Biochemist: The target is a DUF4911 domain-containing protein from Sandaracinus amylolyticus: MSDTTDGASHVPLGEGLVVRRLRMQPSDIVRLRGILAGYDGLASAHGDRTGVVVLVTTTDREAELDEWLEDVAREIALEVIAE

The starting binder is this nanobody: QVQLVESGGGLVQAGGSLRLSCAVSGRTLSIYAVGWFRQAPGKEREFVAGIQWESGKSYVADSAKGRFTISRDNAKNSVYLQMDSLKPEDTALYYCAATNRYYRLSEATVDSFDYWGQGTQVTVSS

This is the structural model for those sequences.
Amino acid sequence: MSDTTDGASHVPLGEGLVVRRLRMQPSDIVRLRGILAGYDGLASAHGDRTGVVVLVTTTDREAELDEWLEDVAREIALEVIAE
Amino acid sequence: QVQLVESGGGLVQAGGSLRLSCAVSGRTLSIYAVGWFRQAPGKEREFVAGIQWESGKSYVADSAKGRFTISRDNAKNSVYLQMDSLKPEDTALYYCAATNRYYRLSEATVDSFDYWGQGTQVTVSS
Repeated sequence: MSDTTDGASHVPLGEGLVVRRLRMQPSDIVRLRGILAGYDGLASAHGDRTGVVVLVTTTDREAELDEWLEDVAREIALEVIAE
Repeated sequence: QVQLVESGGGLVQAGGSLRLSCAVSGRTLSIYAVGWFRQAPGKEREFVAGIQWESGKSYVADSAKGRFTISRDNAKNSVYLQMDSLKPEDTALYYCAATNRYYRLSEATVDSFDYWGQGTQVTVSS
């Protein structure tokens, strides 16, 4: 494992975070958070007023998050945002 | 915008193989998935295979399962459809398509994709 930081920024010990940046209708952010709440801490969701949502989870739950997003996509239009 | 250019079509004998290429350009970092569709004369355009841009997870429709493989070369911004054990029923105009929207690829339809190439003809003779 490489050294933990260039200063203070550091991925937790061997357990990287997975980030998904999505665009949706701003009104759908509340709905997405409500659905997510039923999934046992699958991810944290950080939305803004423009309809951008950032979802964060751990690498061991990456596949589960992606499956969840594919299911949610049946109800909520989700677009990938480039970083 | 995203632009898609297909190549690699042609005439091939039944049982043969062909590799289609789709060069993807423009805002490629916003792409969720790229797929291949085909349209035979007098038929509707149908999904053949798709691949998620970032993960490489793929799905092949039942009619092509076991015979076709889809892959992506991120360095070349290209998607490939390897077609083996070709049958006359595979004769069609093949289209590459892309979307920036999340979809489960096993449920993809024409409406799932926003950007389309012009198509490349595949003809399989008996």

Structural biologist: All structures and binding changes here are computed predictions, not laboratory measurements.

Biochemist: Numbering sequentially along each chain, take the binder's E107→K. Does it favour or disfavour complex formation?

Structural biologist: Formation is predicted to be disfavoured. E107, in CDR3, makes a salt bridge with target R74, and with lysine the binder cannot be placed reliably. Reversing the charge probably turns attraction into repulsion. The starting design remains the incumbent.

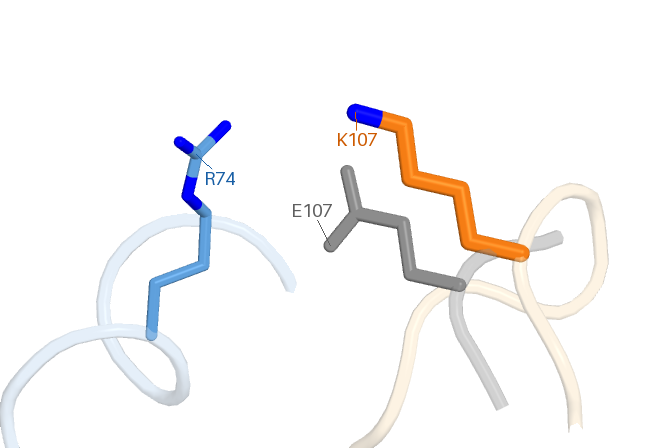
E107→K beside target R74, with the old side chain gray, the new one orange and target residues blue. Throughout, dashed lines are the polar contacts of just the one model drawn; the discussion ignores those that don't recur across predictions.

Biochemist: How would you tag the Y32→F mutant: better, worse or tie?

Structural biologist: Better, by prediction, so it becomes the incumbent. Both rings at this CDR1 position rest against target V80. Losing the hydroxyl may suit that nonpolar neighbour, though the contact itself is unchanged.

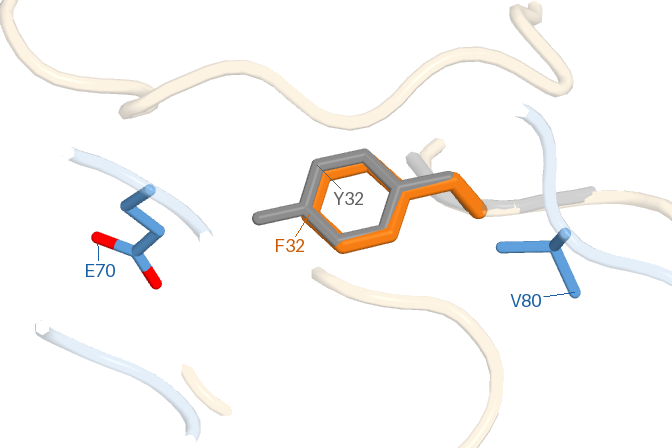
Y32→F with target E70 and V80.

Biochemist: Does D114→Q hold the target more firmly than the incumbent does?

Structural biologist: No, about as firmly, as modelled. Neither residue at this CDR3 position keeps a steady contact with the target, which may be why removing the charge matters little. Binder L29 settles against target A82, without evident benefit, and the mutation is dropped.

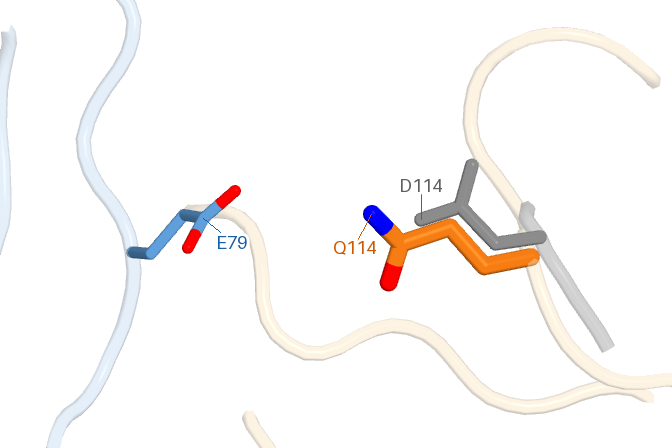
D114→Q with target E79.

Biochemist: Is complex formation favoured or disfavoured by S58→T?

Structural biologist: Neither; predicted formation is essentially unaffected. Threonine adds a methyl group in CDR2, but neither it nor serine has a lasting partner on the target. The incumbent keeps serine.

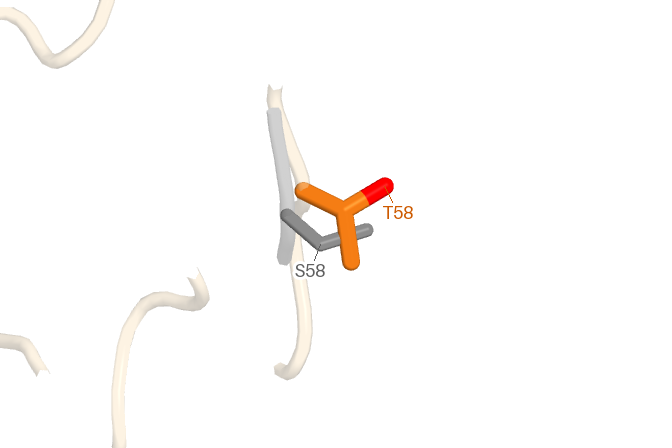
S58→T, with no target residue near enough to draw.

Biochemist: Better, worse or tie for L29→A + S30→T + R104→P?

Structural biologist: Far worse in the prediction, with no dependable placement. L29 and S30 in CDR1 only graze target V80 and A82. R104 in CDR3, however, lies against target E70 and forms salt bridges with E67, E70 and D71 on that helix. Proline removes the charge and constrains the backbone, making it the likeliest cause, although the three mutations are not separated.

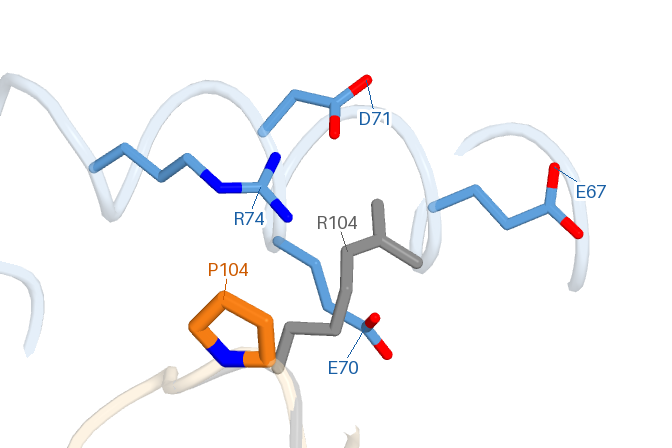
R104→P with target E67, E70, D71 and R74.

Biochemist: Does Y102→F leave the target more firmly bound?

Structural biologist: No, much less firmly, as computed. Y102 in CDR3 nestles among target L22, L69, L78 and V80, and its backbone hydrogen-bonds to that of L78. Phenylalanine keeps the ring, yet gives no convincing complex. The hydroxyl seems to matter, but these contacts do not explain why.

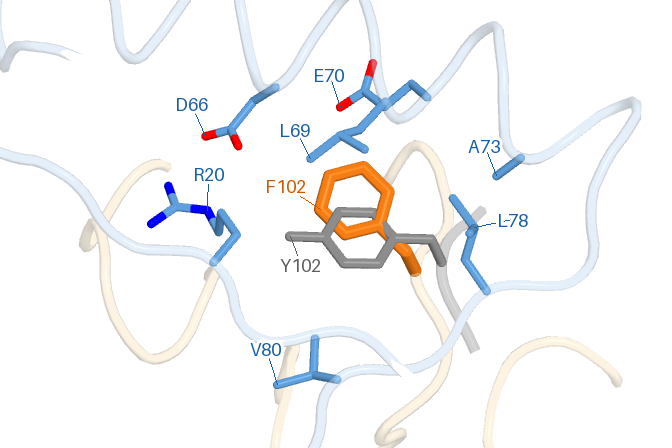
Y102→F among target R20, D66, L69, E70, A73, L78 and V80.

Biochemist: Does L29→I + S30→N + R104→K favour or disfavour the complex?

Structural biologist: It disfavours the predicted complex. In CDR1, I29 now leans on target A82, and N30 hydrogen-bonds to that residue's backbone. K104, like the arginine, sits against target E70 and near the positive R74, but it keeps only the salt bridge to D71, losing those to E67 and E70. Arginine's broad guanidinium group can probably span acids that lysine's single amine cannot. That loss may outweigh the new CDR1 contacts, though the individual effects are unknown.

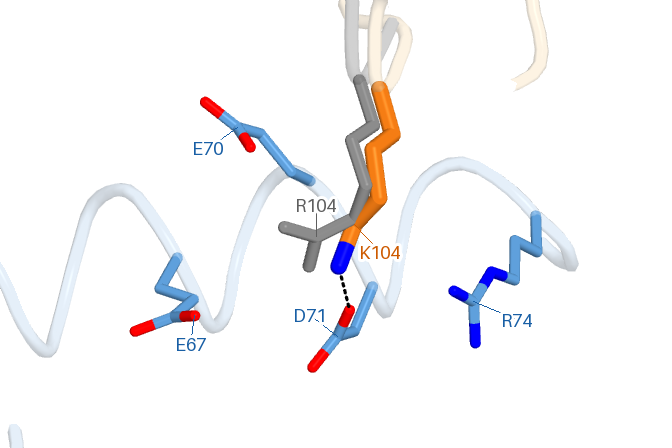
R104→K with target E67, E70, D71 and R74.

Biochemist: Which tag fits Y102→H: better, worse or tie?

Structural biologist: Worse, by a large predicted margin, and the binding arrangement becomes uncertain. Histidine is aromatic but smaller and more polar than tyrosine, so it plausibly covers the target's patch of three leucines and a valine less well.

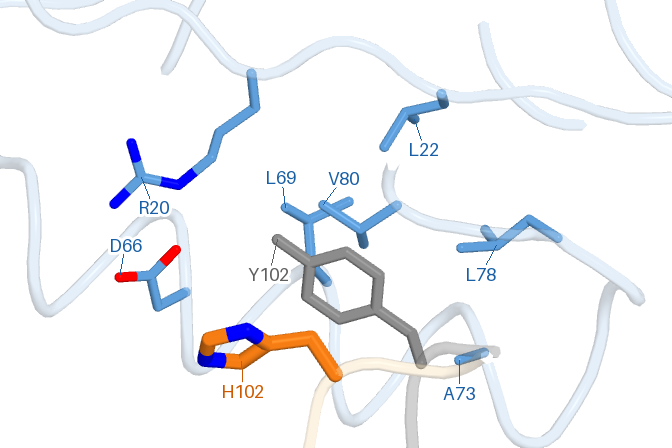
Y102→H among target R20, L22, D66, L69, A73, L78 and V80.

Biochemist: Is the target held more firmly with S30→D + Y103→F + R104→N?

Structural biologist: No, binding is expected to be far weaker, and no reliable complex emerges. In the incumbent, S30 skims target V80 and A82, and Y103 in CDR3 just brushes target E70. Short, neutral asparagine cannot replace R104's salt bridges, and aspartate adds negative charge against an already acidic target. Either could contribute, as could the hydroxyl lost from Y103.

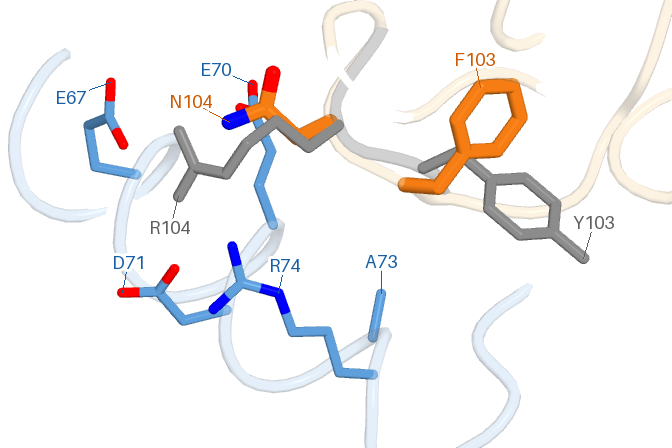
R104→N + Y103→F, overlaid on the incumbent's pose, with target E67, E70, D71, A73 and R74.

Biochemist: Is association favoured or disfavoured by E107→Q?

Structural biologist: Disfavoured, according to the prediction. Glutamine has nearly the shape of glutamate but no charge, and the salt bridge with target R74 dwindles to a glancing contact. Together with the lysine mutant, this suggests that the negative charge itself is useful.

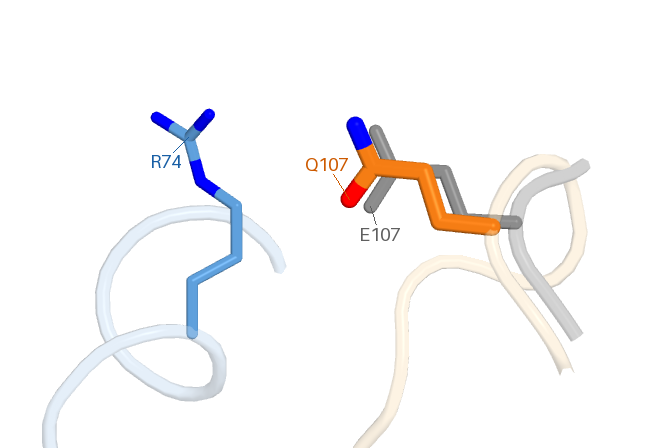
E107→Q beside target R74.

Biochemist: Tag N100→W as better, worse or tie.

Structural biologist: Much worse, as modelled. N100 in CDR3 makes a backbone-to-backbone hydrogen bond with target V80, whereas the tryptophan mutant has no trustworthy position on the target. A bulky indole may be hard to accommodate where the two main chains come so close.

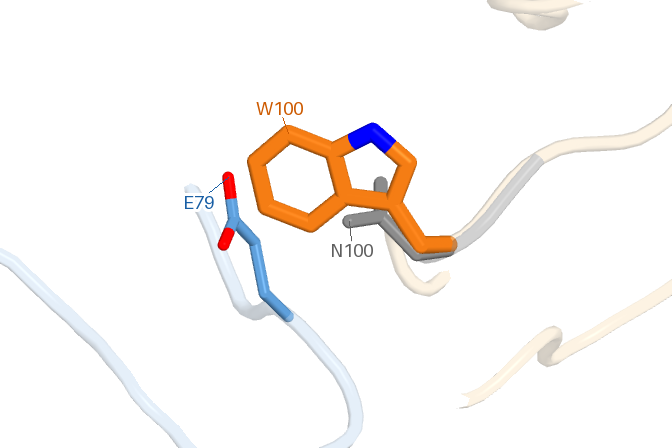
N100→W, overlaid on the incumbent's pose, with target E79.

Biochemist: And does N100→Y grip more firmly than the incumbent?

Structural biologist: No, it is predicted to grip less firmly. The backbone hydrogen bond to target V80 survives, so that contact does not account for the decline. Both aromatic replacements lose ground, the larger one more so, which hints at a preference for a compact side chain.

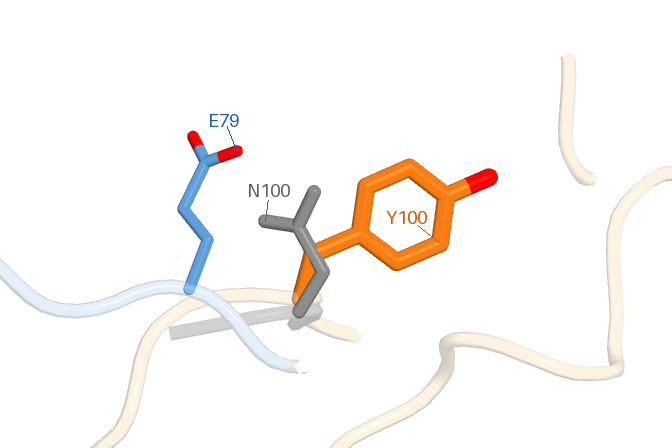
N100→Y with target E79.

Biochemist: Does S30→T + K57→F + Y102→L favour or disfavour complex formation?

Structural biologist: It strongly disfavours it in the prediction, leaving the binder's placement unresolved. S30 has only light contacts to lose, but K57 in CDR2 forms a salt bridge with target E70 that phenylalanine cannot make. Leucine keeps binder position 102 hydrophobic while giving up both ring and hydroxyl. The single mutants there make it a suspect, without clearing the other two mutations.

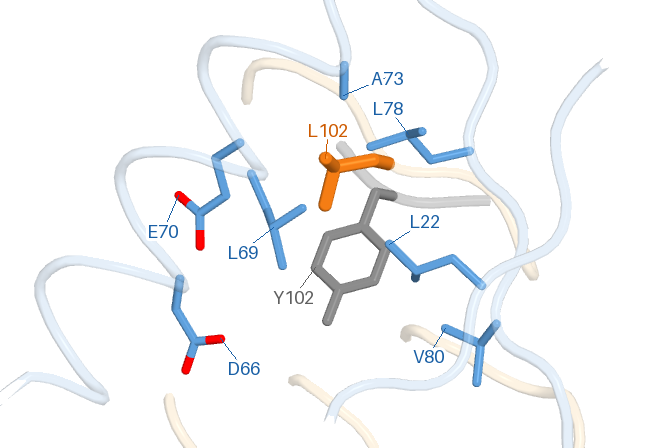
Y102→L, overlaid on the incumbent's pose, with target L22, D66, L69, E70, A73, L78 and V80.

Biochemist: Is Y102→T better, worse or a tie?

Structural biologist: Far worse, as computed, with no well-defined complex. Threonine offers a hydroxyl, but on a short, branched side chain that probably cannot reach across target L22, L69, L78 and V80. Taken with phenylalanine, it suggests that this site needs the ring and the hydroxyl together.

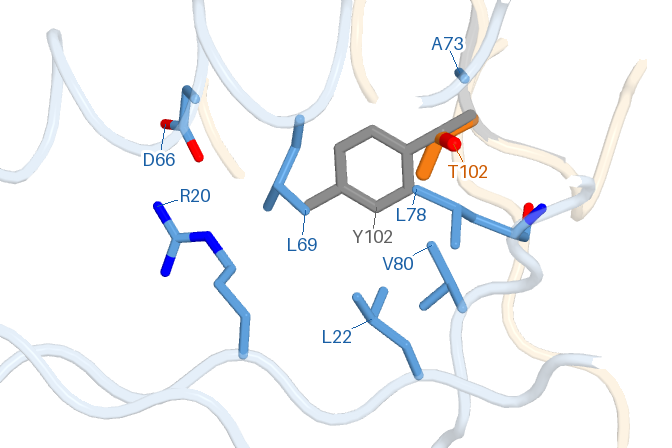
Y102→T among target R20, L22, D66, L69, A73, L78 and V80.

Biochemist: Does L29→S + S58→T + Y103→L leave the target more firmly bound?

Structural biologist: Yes, far more firmly by prediction, and this mutant becomes the incumbent. S29 grazes target V80 and A82 as leucine did, and T58 still has no steady partner. L103 keeps tyrosine's light touch on target E70 and adds one on A73. Nearby, binder S30 now rests against target A82, while binder K57 reaches target E67 as well as E70. Smaller side chains at 29 and 103 might let the loops settle better, but these modest shifts do not clearly explain so large a gain. S58→T alone is a tie, which points to the other two mutations or to the combination.

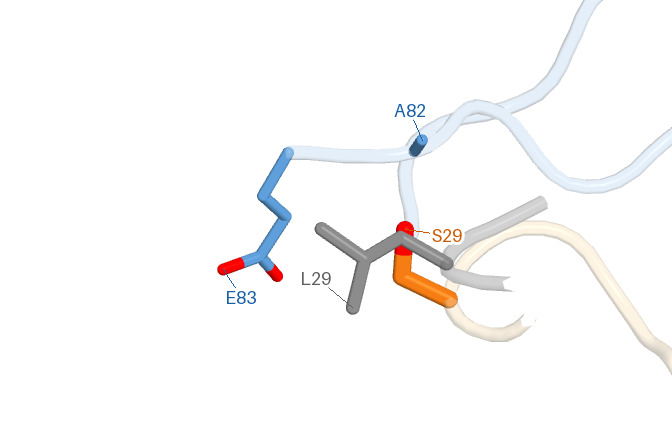
L29→S with target A82 and E83.

Biochemist: Against that incumbent, is complex formation favoured or disfavoured by R101→H?

Structural biologist: Heavily disfavoured, the prediction says, and the mutant cannot be positioned with confidence. R101 in CDR3 makes only faint contact with target L78 and E79, too little to explain the drop. Its positive charge may complement the acidic surface, or it may support the loop between binder N100 and Y102. Arginine stays.

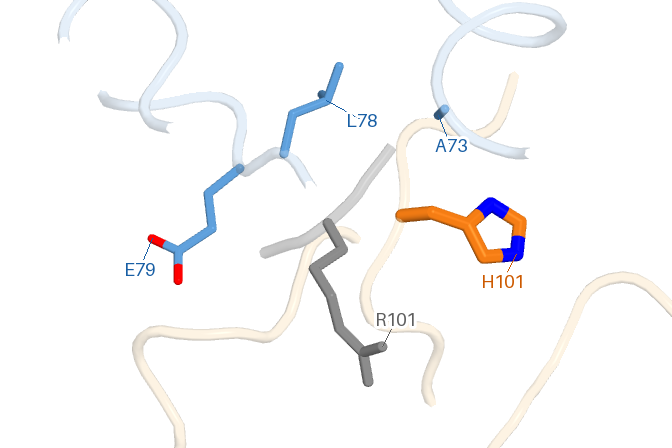
R101→H with target A73, L78 and E79.

Biochemist: Which design is best overall?

Structural biologist: The one carrying L29→S + Y32→F + S58→T + Y103→L. It is predicted to bind far better than the starting nanobody, with moderate confidence in the modelled interface. Its sequence is: QVQLVESGGGLVQAGGSLRLSCAVSGRTSSIFAVGWFRQAPGKEREFVAGIQWESGKTYVADSAKGRFTISRDNAKNSVYLQMDSLKPEDTALYYCAATNRYLRLSEATVDSFDYWGQGTQVTVSS

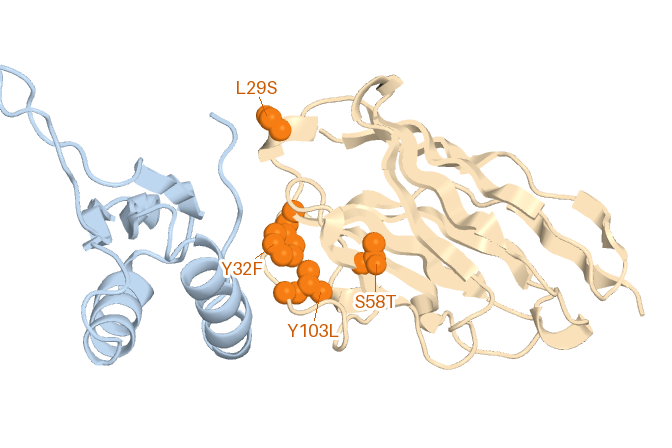
The whole final complex, with the target pale blue, the binder pale orange and side chains that differ from the start as orange spheres.

Biochemist: What does this target want from a binder?

Structural biologist: The predictions favour hydrophobic packing alongside matched charges, mostly supplied by CDR3. Binder position 102 wants tyrosine against target L22, L69, L78 and V80, and position 32 prefers phenylalanine to tyrosine beside V80. The backbones of binder N100 and Y102 pair with those of target V80 and L78, and compact asparagine does better at 100 than either aromatic residue tried.

Along the target helix, they favour binder R104 facing the acidic E67, E70 and D71, supported by the binder's positive K57 and by a hydrogen bond from its Q52 to target E70. The evidence for R104 and K57 comes from contacts and combined mutations, and for Q52 from its contact alone. Target R74 calls for a negative partner, which binder E107 supplies.

They also favour keeping the binder's R101 and taking S29, T58 and L103 as a set. They argue against replacing Y102 even conservatively, adding aromatic bulk at 100, giving up arginine at 104, or neutralising or reversing the charge at 107.